# Mutating a nanobody against a TrmB-type domain

A proline sits in a loop just past the end of a helix, with a pair of strands alongside and a second helix nearby. This patch is the binding site on the target, the N-terminal domain-containing protein of the TrmB transcription regulator family from unclassified Candidatus Bathyarchaeota. The sequence used may cover only one domain. The binder is a nanobody of 120 residues. All structures and binding effects here are computed predictions, and none is measured at the bench.

Target sequence: MLYVKRGSGFCMPLSKFEALVLMALAREGPLTITGIRRHTGISPSAVYTAVRGLRVKGLVVEEQEKEFPFRRFITATEKGLKVAGLLRDVEKLLQGG

Starting nanobody: QVQLQESGGGSVQAGGSLRLSCVASGSNIYLYRMDWYRQAPGKQRELVAGILGRTLTKYGDFVKGRFTISRDNAKNTVYLQMDSLKPEDTAVYYCAAVKNRFNKENPDYWGHGTQVTVSS

Backbone model:
Amino acid sequence: MLYVKRGSGFCMPLSKFEALVLMALAREGPLTITGIRRHTGISPSAVYTAVRGLRVKGLVVEEQEKEFPFRRFITATEKGLKVAGLLRDVEKLLQGG
Amino acid sequence: QVQLQESGGGSVQAGGSLRLSCVASGSNIYLYRMDWYRQAPGKQRELVAGILGRTLTKYGDFVKGRFTISRDNAKNTVYLQMDSLKPEDTAVYYCAAVKNRFNKENPDYWGHGTQVTVSS
Repeated sequence: MLYVKRGSGFCMPLSKFEALVLMALAREGPLTITGIRRHTGISPSAVYTAVRGLRVKGLVVEEQEKEFPFRRFITATEKGLKVAGLLRDVEKLLQGG
Repeated sequence: QVQLQESGGGSVQAGGSLRLSCVASGSNIYLYRMDWYRQAPGKQRELVAGILGRTLTKYGDFVKGRFTISRDNAKNTVYLQMDSLKPEDTAVYYCAAVKNRFNKENPDYWGHGTQVTVSS
């Protein structure tokens, strides 16, 4: 279900923080939550919320190491990598255009 | 699914350097842990190095410090920079891809290998 803001019939496909997190994962590979904070500079609560939104959209998954210390990594899916690529293309067009 | 092709092998004097390349096709290497293995005559294959993402690396105990694994996402290619080579590094080097990238299971896909020969 789409949320409609005043004066618009569209919802943005990703929030600002969702885009920042996804782009970091596409660039760096799998990251822990701490790694995401380090690479994006956004608050822990903002990272958690963004990761949840990306997961609902099928753009990331959480994977856990099978051996100690059982770290949990957030990983871009194939769909997530494609979306990140499209976002990078948009940024390039806006900068170089 | 993924096909792997190694290159960059050859003959070098002890103390020398080589850079191996592994070009992947059929899938994005981001989705895999990428490993280098080697096999000397009469010996079992052994892990040399593995990489997941840009910076999550591991090395066999005997090669740590002398070799560096890296990747180039634009070229879908993984590299092994081998420095301070010794005669005991003489082996066929294989690129490999691991489907369950957080599991220590054996690789699912293998390249054909490239020969490295280090003479004294």

Numbering runs sequentially along each chain, without an antibody scheme. In the starting model, the binder's CDR1 loop places Tyr30 against the target's Pro30 loop and the neighbouring helix ends. From CDR2, Leu52, Arg54 and Leu56 meet target Pro30, Glu28 and Phe73, respectively. CDR3 reaches toward the target's stretch from Glu63 to Glu67. Each candidate is a single binder mutation made on the running best.

## Asn28→Gly

Binding with Asn28→Gly is predicted to worsen. The binder's Asn28, in CDR1, only grazes target Leu81, and the glycine variant has no reliable pose. So faint a contact hardly explains the loss, though glycine may make the loop too flexible. The starting design remains the running best.

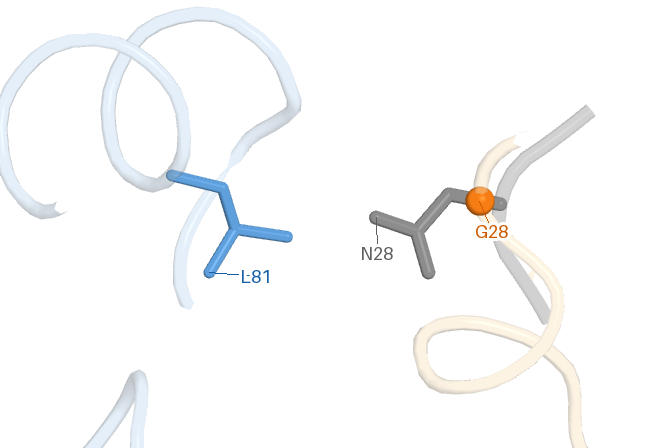
Asn28→Gly near target Leu81, with the old side chain gray, the new one orange and target residues blue, as in all the close-ups. The close-ups each come from a single predicted structure, whose polar contacts are dashed; only those that persist from model to model count as bonds in the text.

## Leu56→Met

In the Leu56→Met variant, the bond with the target is predicted to be stronger than in the running best. Both side chains at this CDR2 position rest against target Phe73, and the binder's Asn28 now settles onto target Leu81. Methionine is longer and more pliable than leucine and may fit the aromatic ring better, although the contacts show little difference. Met56 is carried forward.

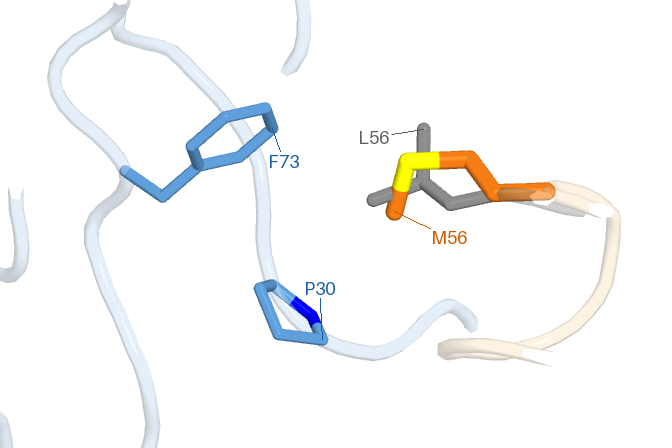
Leu56→Met with target Pro30 and Phe73.

## Asn28→Thr

Modelled binding after Asn28→Thr deteriorates. The binder's asparagine now lies against target Leu81, whereas threonine only brushes it. Since glycine also does worse here, asparagine may suit the shape of CDR1 better than either replacement. Asn28 stays.

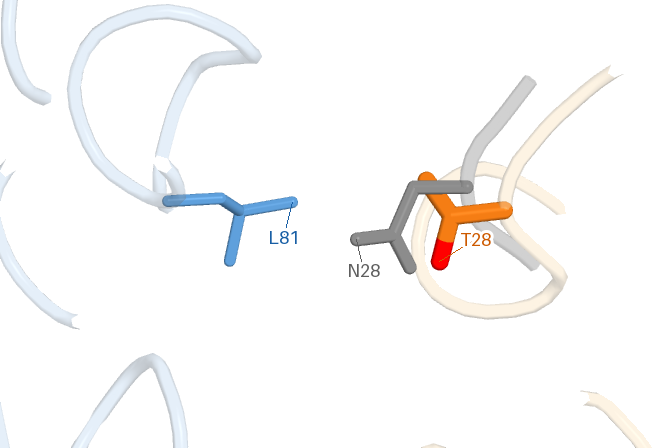
Asn28→Thr beside target Leu81.

## Arg54→Asp

What Arg54→Asp does, basically, is reduce predicted binding sharply. The binder's Arg54 lies along target Glu28, forming both a salt bridge and a backbone-to-backbone hydrogen bond. With aspartate, the complex cannot be placed with confidence. The likely cause is charge reversal, which sets one acid against another. Arg54 is retained.

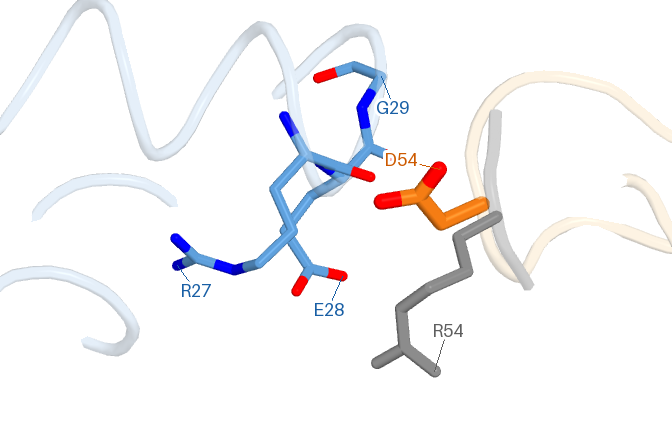
Arg54→Asp, with the variant laid onto the earlier design's pose, near target Arg27, Glu28 and Gly29.

## Arg101→His

Binding with Arg101→His is expected to worsen greatly. The binder's Arg101, in CDR3, forms a salt bridge with target Glu63 and leans on Thr75, while histidine scarcely reaches either. Binder Asn28 also loses target Leu81, and binder Phe102 loses target Pro30. Shorter and mostly uncharged, histidine probably cannot anchor the loop to the glutamate. The mutation is dropped.

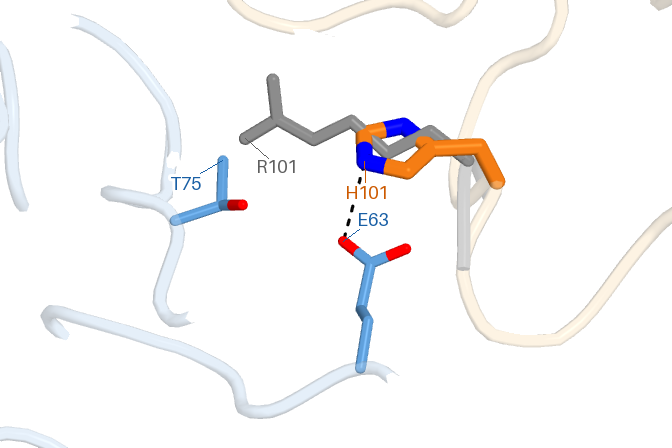
Arg101→His, with the old binder laid onto the new pose, beside target Glu63 and Thr75.

## Leu52→Ile

In the Leu52→Ile variant, the computed bond with the target is much stronger than in the running best. The binder's Leu52 is by now only just in touch with target Pro30, whereas isoleucine sits against its ring. Binder Arg101 also gains contact with that proline, while binder Asn28 comes away from target Leu81.

The two side chains are isomers, so the gain presumably comes from shape. Isoleucine branches closer to the backbone and may put nonpolar surface just where the proline lies. Ile52 joins Met56 in the running best.

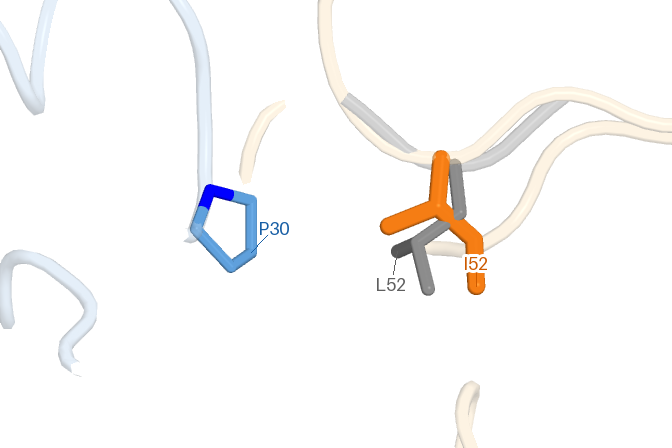
Leu52→Ile next to target Pro30.

## Gly53→Leu

Predicted binding after Gly53→Leu deteriorates severely. The binder's Gly53 skims target Glu28, Gly29 and Pro30. Leucine contacts target Pro30, Glu63, Phe73 and Thr75, but in a different pose, so these contacts are not additions to the old interface. The original arrangement probably has no room for such a large side chain. Gly53 stays.

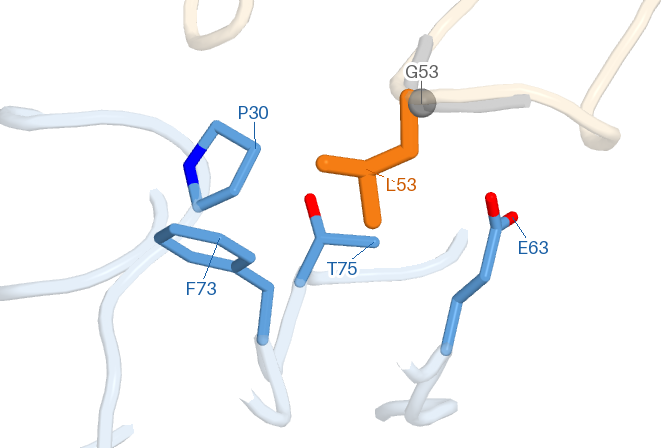
Gly53→Leu, with the old binder laid onto the new pose, among target Pro30, Glu63, Phe73 and Thr75.

## Tyr30→Phe

What Tyr30→Phe does in the model is reduce binding. The binder's Tyr30 nestles among target Leu25, Ala26, Gly29, Ala76 and Leu81, hydrogen-bonding to Thr75 and to the backbone of Leu25 and Ala76. Phenylalanine keeps target Ala26, Gly29 and Leu81 and picks up Glu28, but loses Leu25, Ala76 and the hydrogen bonds. In this background, the hydroxyl seems to help seat the ring. Tyr30 is kept.

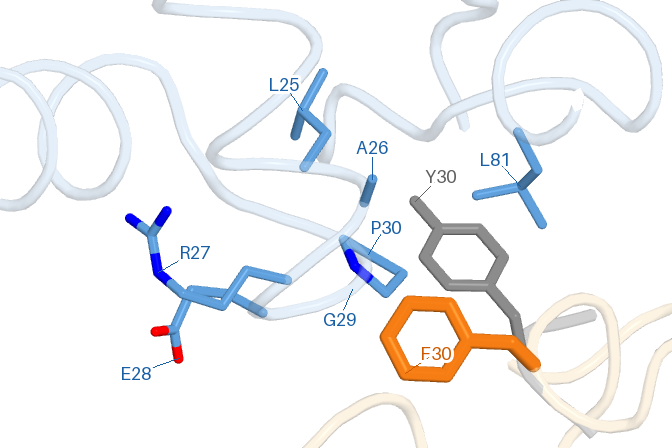
Tyr30→Phe beside target Leu25, Ala26, Glu28, Gly29 and Leu81.

## Leu31→Pro

Binding with Leu31→Pro is predicted to worsen. The binder's Leu31, in CDR1, rests on target Glu78, and proline makes no lasting contact with the target. Its short ring probably lacks the reach, and it may also constrain the backbone next to binder Tyr30. The running best is unchanged.

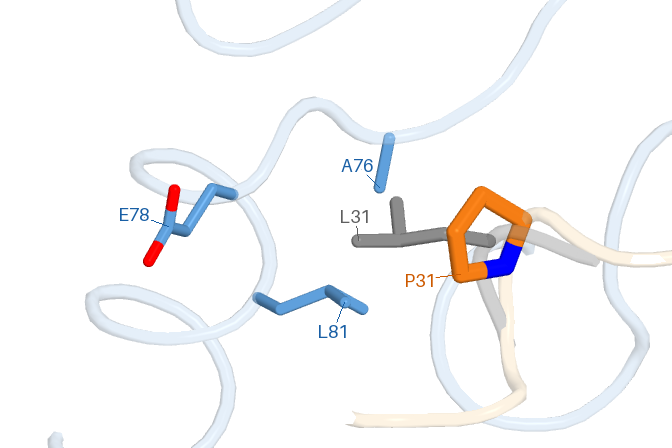
Leu31→Pro near target Ala76, Glu78 and Leu81.

## Tyr30→His

In the Tyr30→His variant, the bond with the target is expected to be far weaker than in the running best. The tyrosine's hydrogen bonds and close fit between target Leu25 and Ala76 give way to a complex with no dependable pose. Histidine is aromatic, but it is smaller and more polar, and probably suits this largely nonpolar pocket poorly. The mutation is discarded.

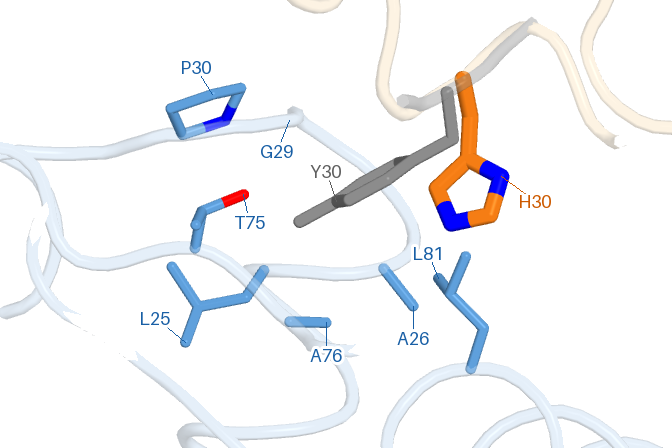
Tyr30→His, with the variant laid onto the earlier design's pose, among target Leu25, Ala26, Thr75, Ala76 and Leu81.

## Leu31→Phe

Computed binding after Leu31→Phe improves. Where the binder's leucine meets only target Glu78, phenylalanine spreads across Thr77, Glu78 and Leu81. The broad ring likely covers more of the start of this target helix, including the nonpolar leucine. Phe31 is carried forward with Ile52 and Met56.

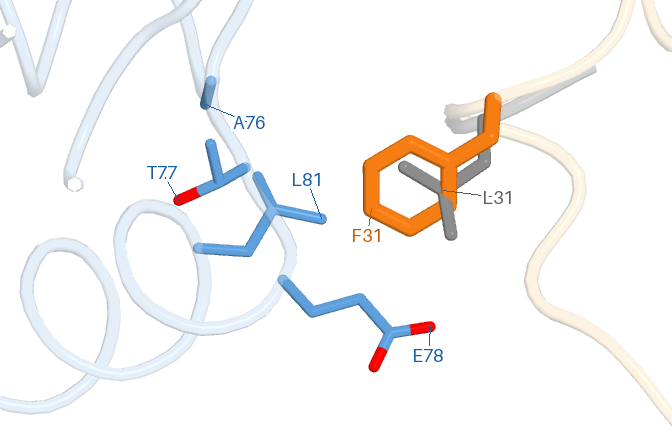
Leu31→Phe with target Ala76, Thr77, Glu78 and Leu81.

## Tyr30→Phe alongside Phe31

What Tyr30→Phe does here is leave predicted binding about as it was. The hydrogen bonds and the contact with target Leu25 disappear again, but this time the ring keeps target Ala76 as well as Ala26, Gly29 and Leu81. The binder's neighbouring Phe31 may steady CDR1 enough to make the hydroxyl less important. The same mutation can thus fare differently in different backgrounds. With no clear gain, Tyr30 stays.

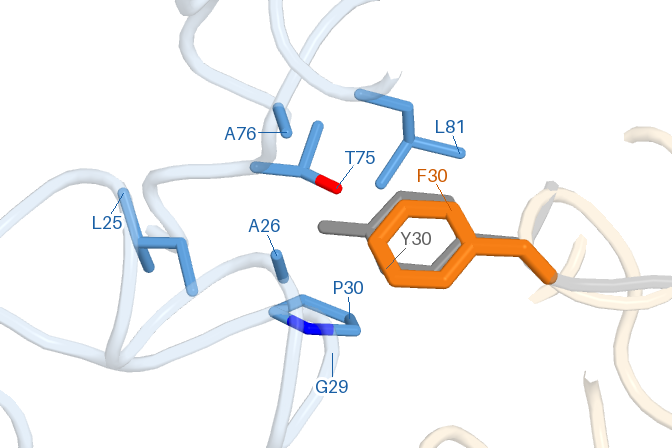
Tyr30→Phe among target Leu25, Ala26, Gly29, Thr75, Ala76 and Leu81.

## Phe102→Glu

Binding with Phe102→Glu is predicted to worsen drastically. The binder's Phe102, in CDR3, lies against target Pro30, Glu63, Glu65 and Phe73, while glutamate finds no stable partner. Next to it, binder Asn103 gains a hydrogen bond to target Glu67, but loses Glu65 and its hydrogen bonds to the backbone of Gln64 and Lys66. Removing the ring and bringing a negative charge toward the target's glutamates probably both contribute. Phe102 is retained.

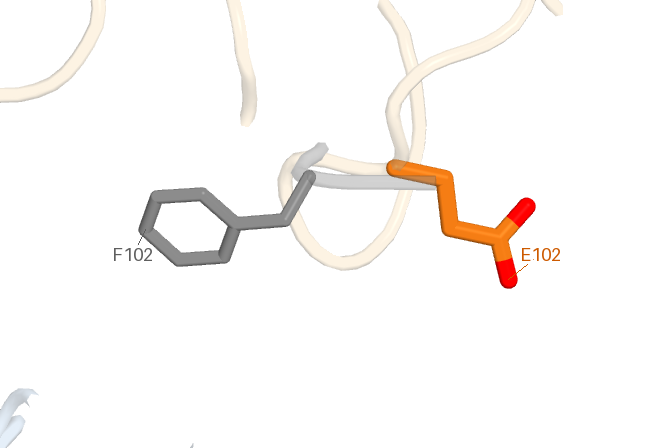
Phe102→Glu, with the old binder laid onto the new pose and no target residue close enough to be drawn.

## Tyr30→Leu

In the Tyr30→Leu variant, the modelled bond with the target is much weaker than in the running best. Leucine still meets target Ala26, Gly29 and Leu81, but loses Leu25, Ala76 and the tyrosine's hydrogen bonds. In CDR3, binder Arg101 loses its hydrogen bond to target Thr75, and binder Asn103 lets go of target Gln64 and Glu65. A new salt bridge from binder Lys104 to target Glu67 does not make up the difference.

Phenylalanine is tolerated in this same background, so the pocket appears to need a large, flat ring and not merely a nonpolar group. Tyr30 remains.

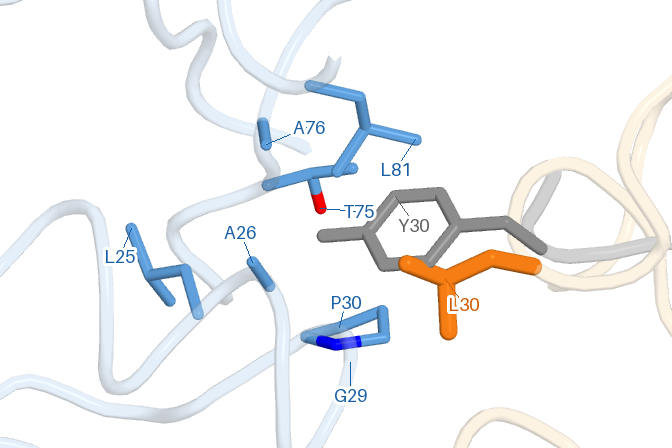
Tyr30→Leu among target Leu25, Ala26, Gly29, Thr75, Ala76 and Leu81.

## Phe31→Arg

Predicted binding after Phe31→Arg deteriorates steeply. The binder's phenylalanine covers target Thr77, Glu78 and Leu81, whereas arginine contacts only Thr75 and forms no salt bridge with Glu78. Binder Tyr30 also loses its nonpolar contact with target Leu25, and binder Asn103 loses target Gln64 and Glu65. Despite the nearby acid, this spot seems to reward nonpolar coverage over positive charge. Phe31 stays.

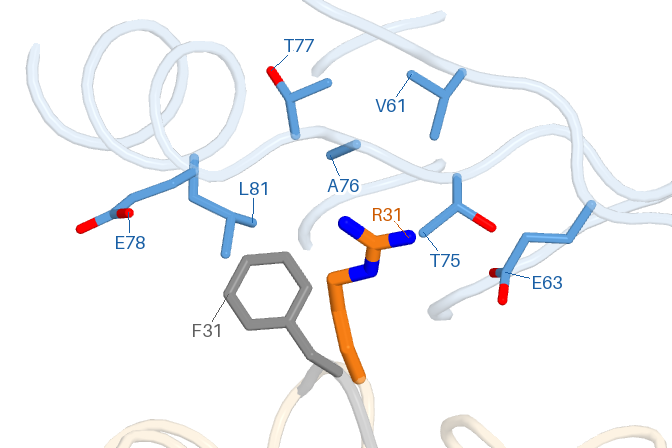
Phe31→Arg near target Thr75, Thr77, Glu78 and Leu81.

## Arg101→Val

What Arg101→Val does, by the prediction, is reduce binding. The binder's arginine rests on target Pro30, forms a salt bridge with Glu63 and hydrogen-bonds to Thr75. Valine keeps no consistent hold on the target, and binder Asn103 slips off target Glu65. As with histidine, the loss of reach and charge is the likely cause. The contacts do not explain why the drop is smaller here, and the backgrounds differ. Arg101 is kept.

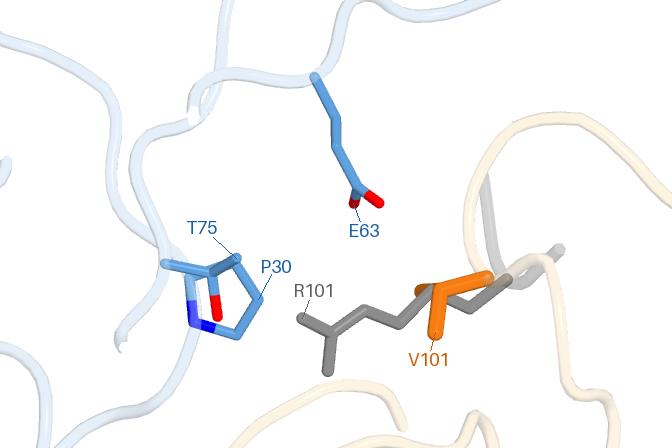
Arg101→Val with target Pro30, Glu63 and Thr75.

## The overall best

The best design carries Leu31→Phe, Leu52→Ile and Leu56→Met. It is predicted to bind far better than the starting nanobody, and its interface is modelled with confidence.

Final nanobody: QVQLQESGGGSVQAGGSLRLSCVASGSNIYFYRMDWYRQAPGKQRELVAGIIGRTMTKYGDFVKGRFTISRDNAKNTVYLQMDSLKPEDTAVYYCAAVKNRFNKENPDYWGHGTQVTVSS

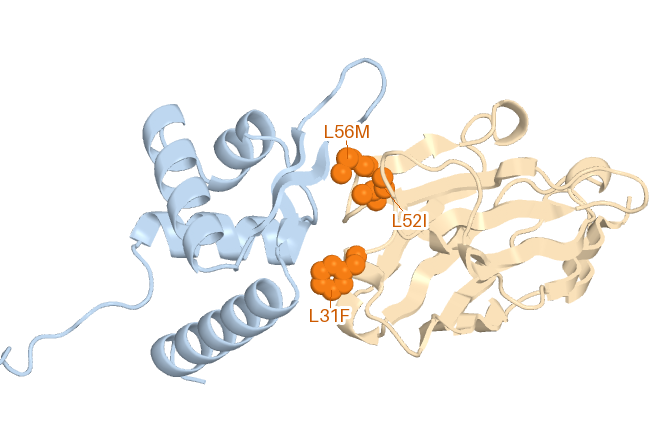
The whole final complex, with the target pale blue, the binder pale orange and the side chains that differ from the start as orange spheres.

## What this target wants from a binder

The predictions favor a close nonpolar fit around target Pro30 and Phe73. The binder supplies it with branched Ile52 on the proline, and with flexible Met56 and aromatic Phe102 touching both residues. In CDR1, they favor large rings at binder positions 30 and 31. Tyr30 fills the pocket by target Leu25 and Ala76, where phenylalanine matches it only in the Phe31 background, and Phe31 covers target Thr77, Glu78 and Leu81.

The target's Glu28 and Glu63 are best met by long, positive side chains, the binder's Arg54 and Arg101. Binder Asn103 adds hydrogen bonds to the target backbone at Gln64 and Lys66, though it is never itself varied.

On the binder, the predictions argue against acids at 54 and 102, bulk at 53 and shorter, uncharged residues at 101. They also disfavor histidine or leucine at 30, proline or arginine at 31, and glycine or threonine in place of Asn28.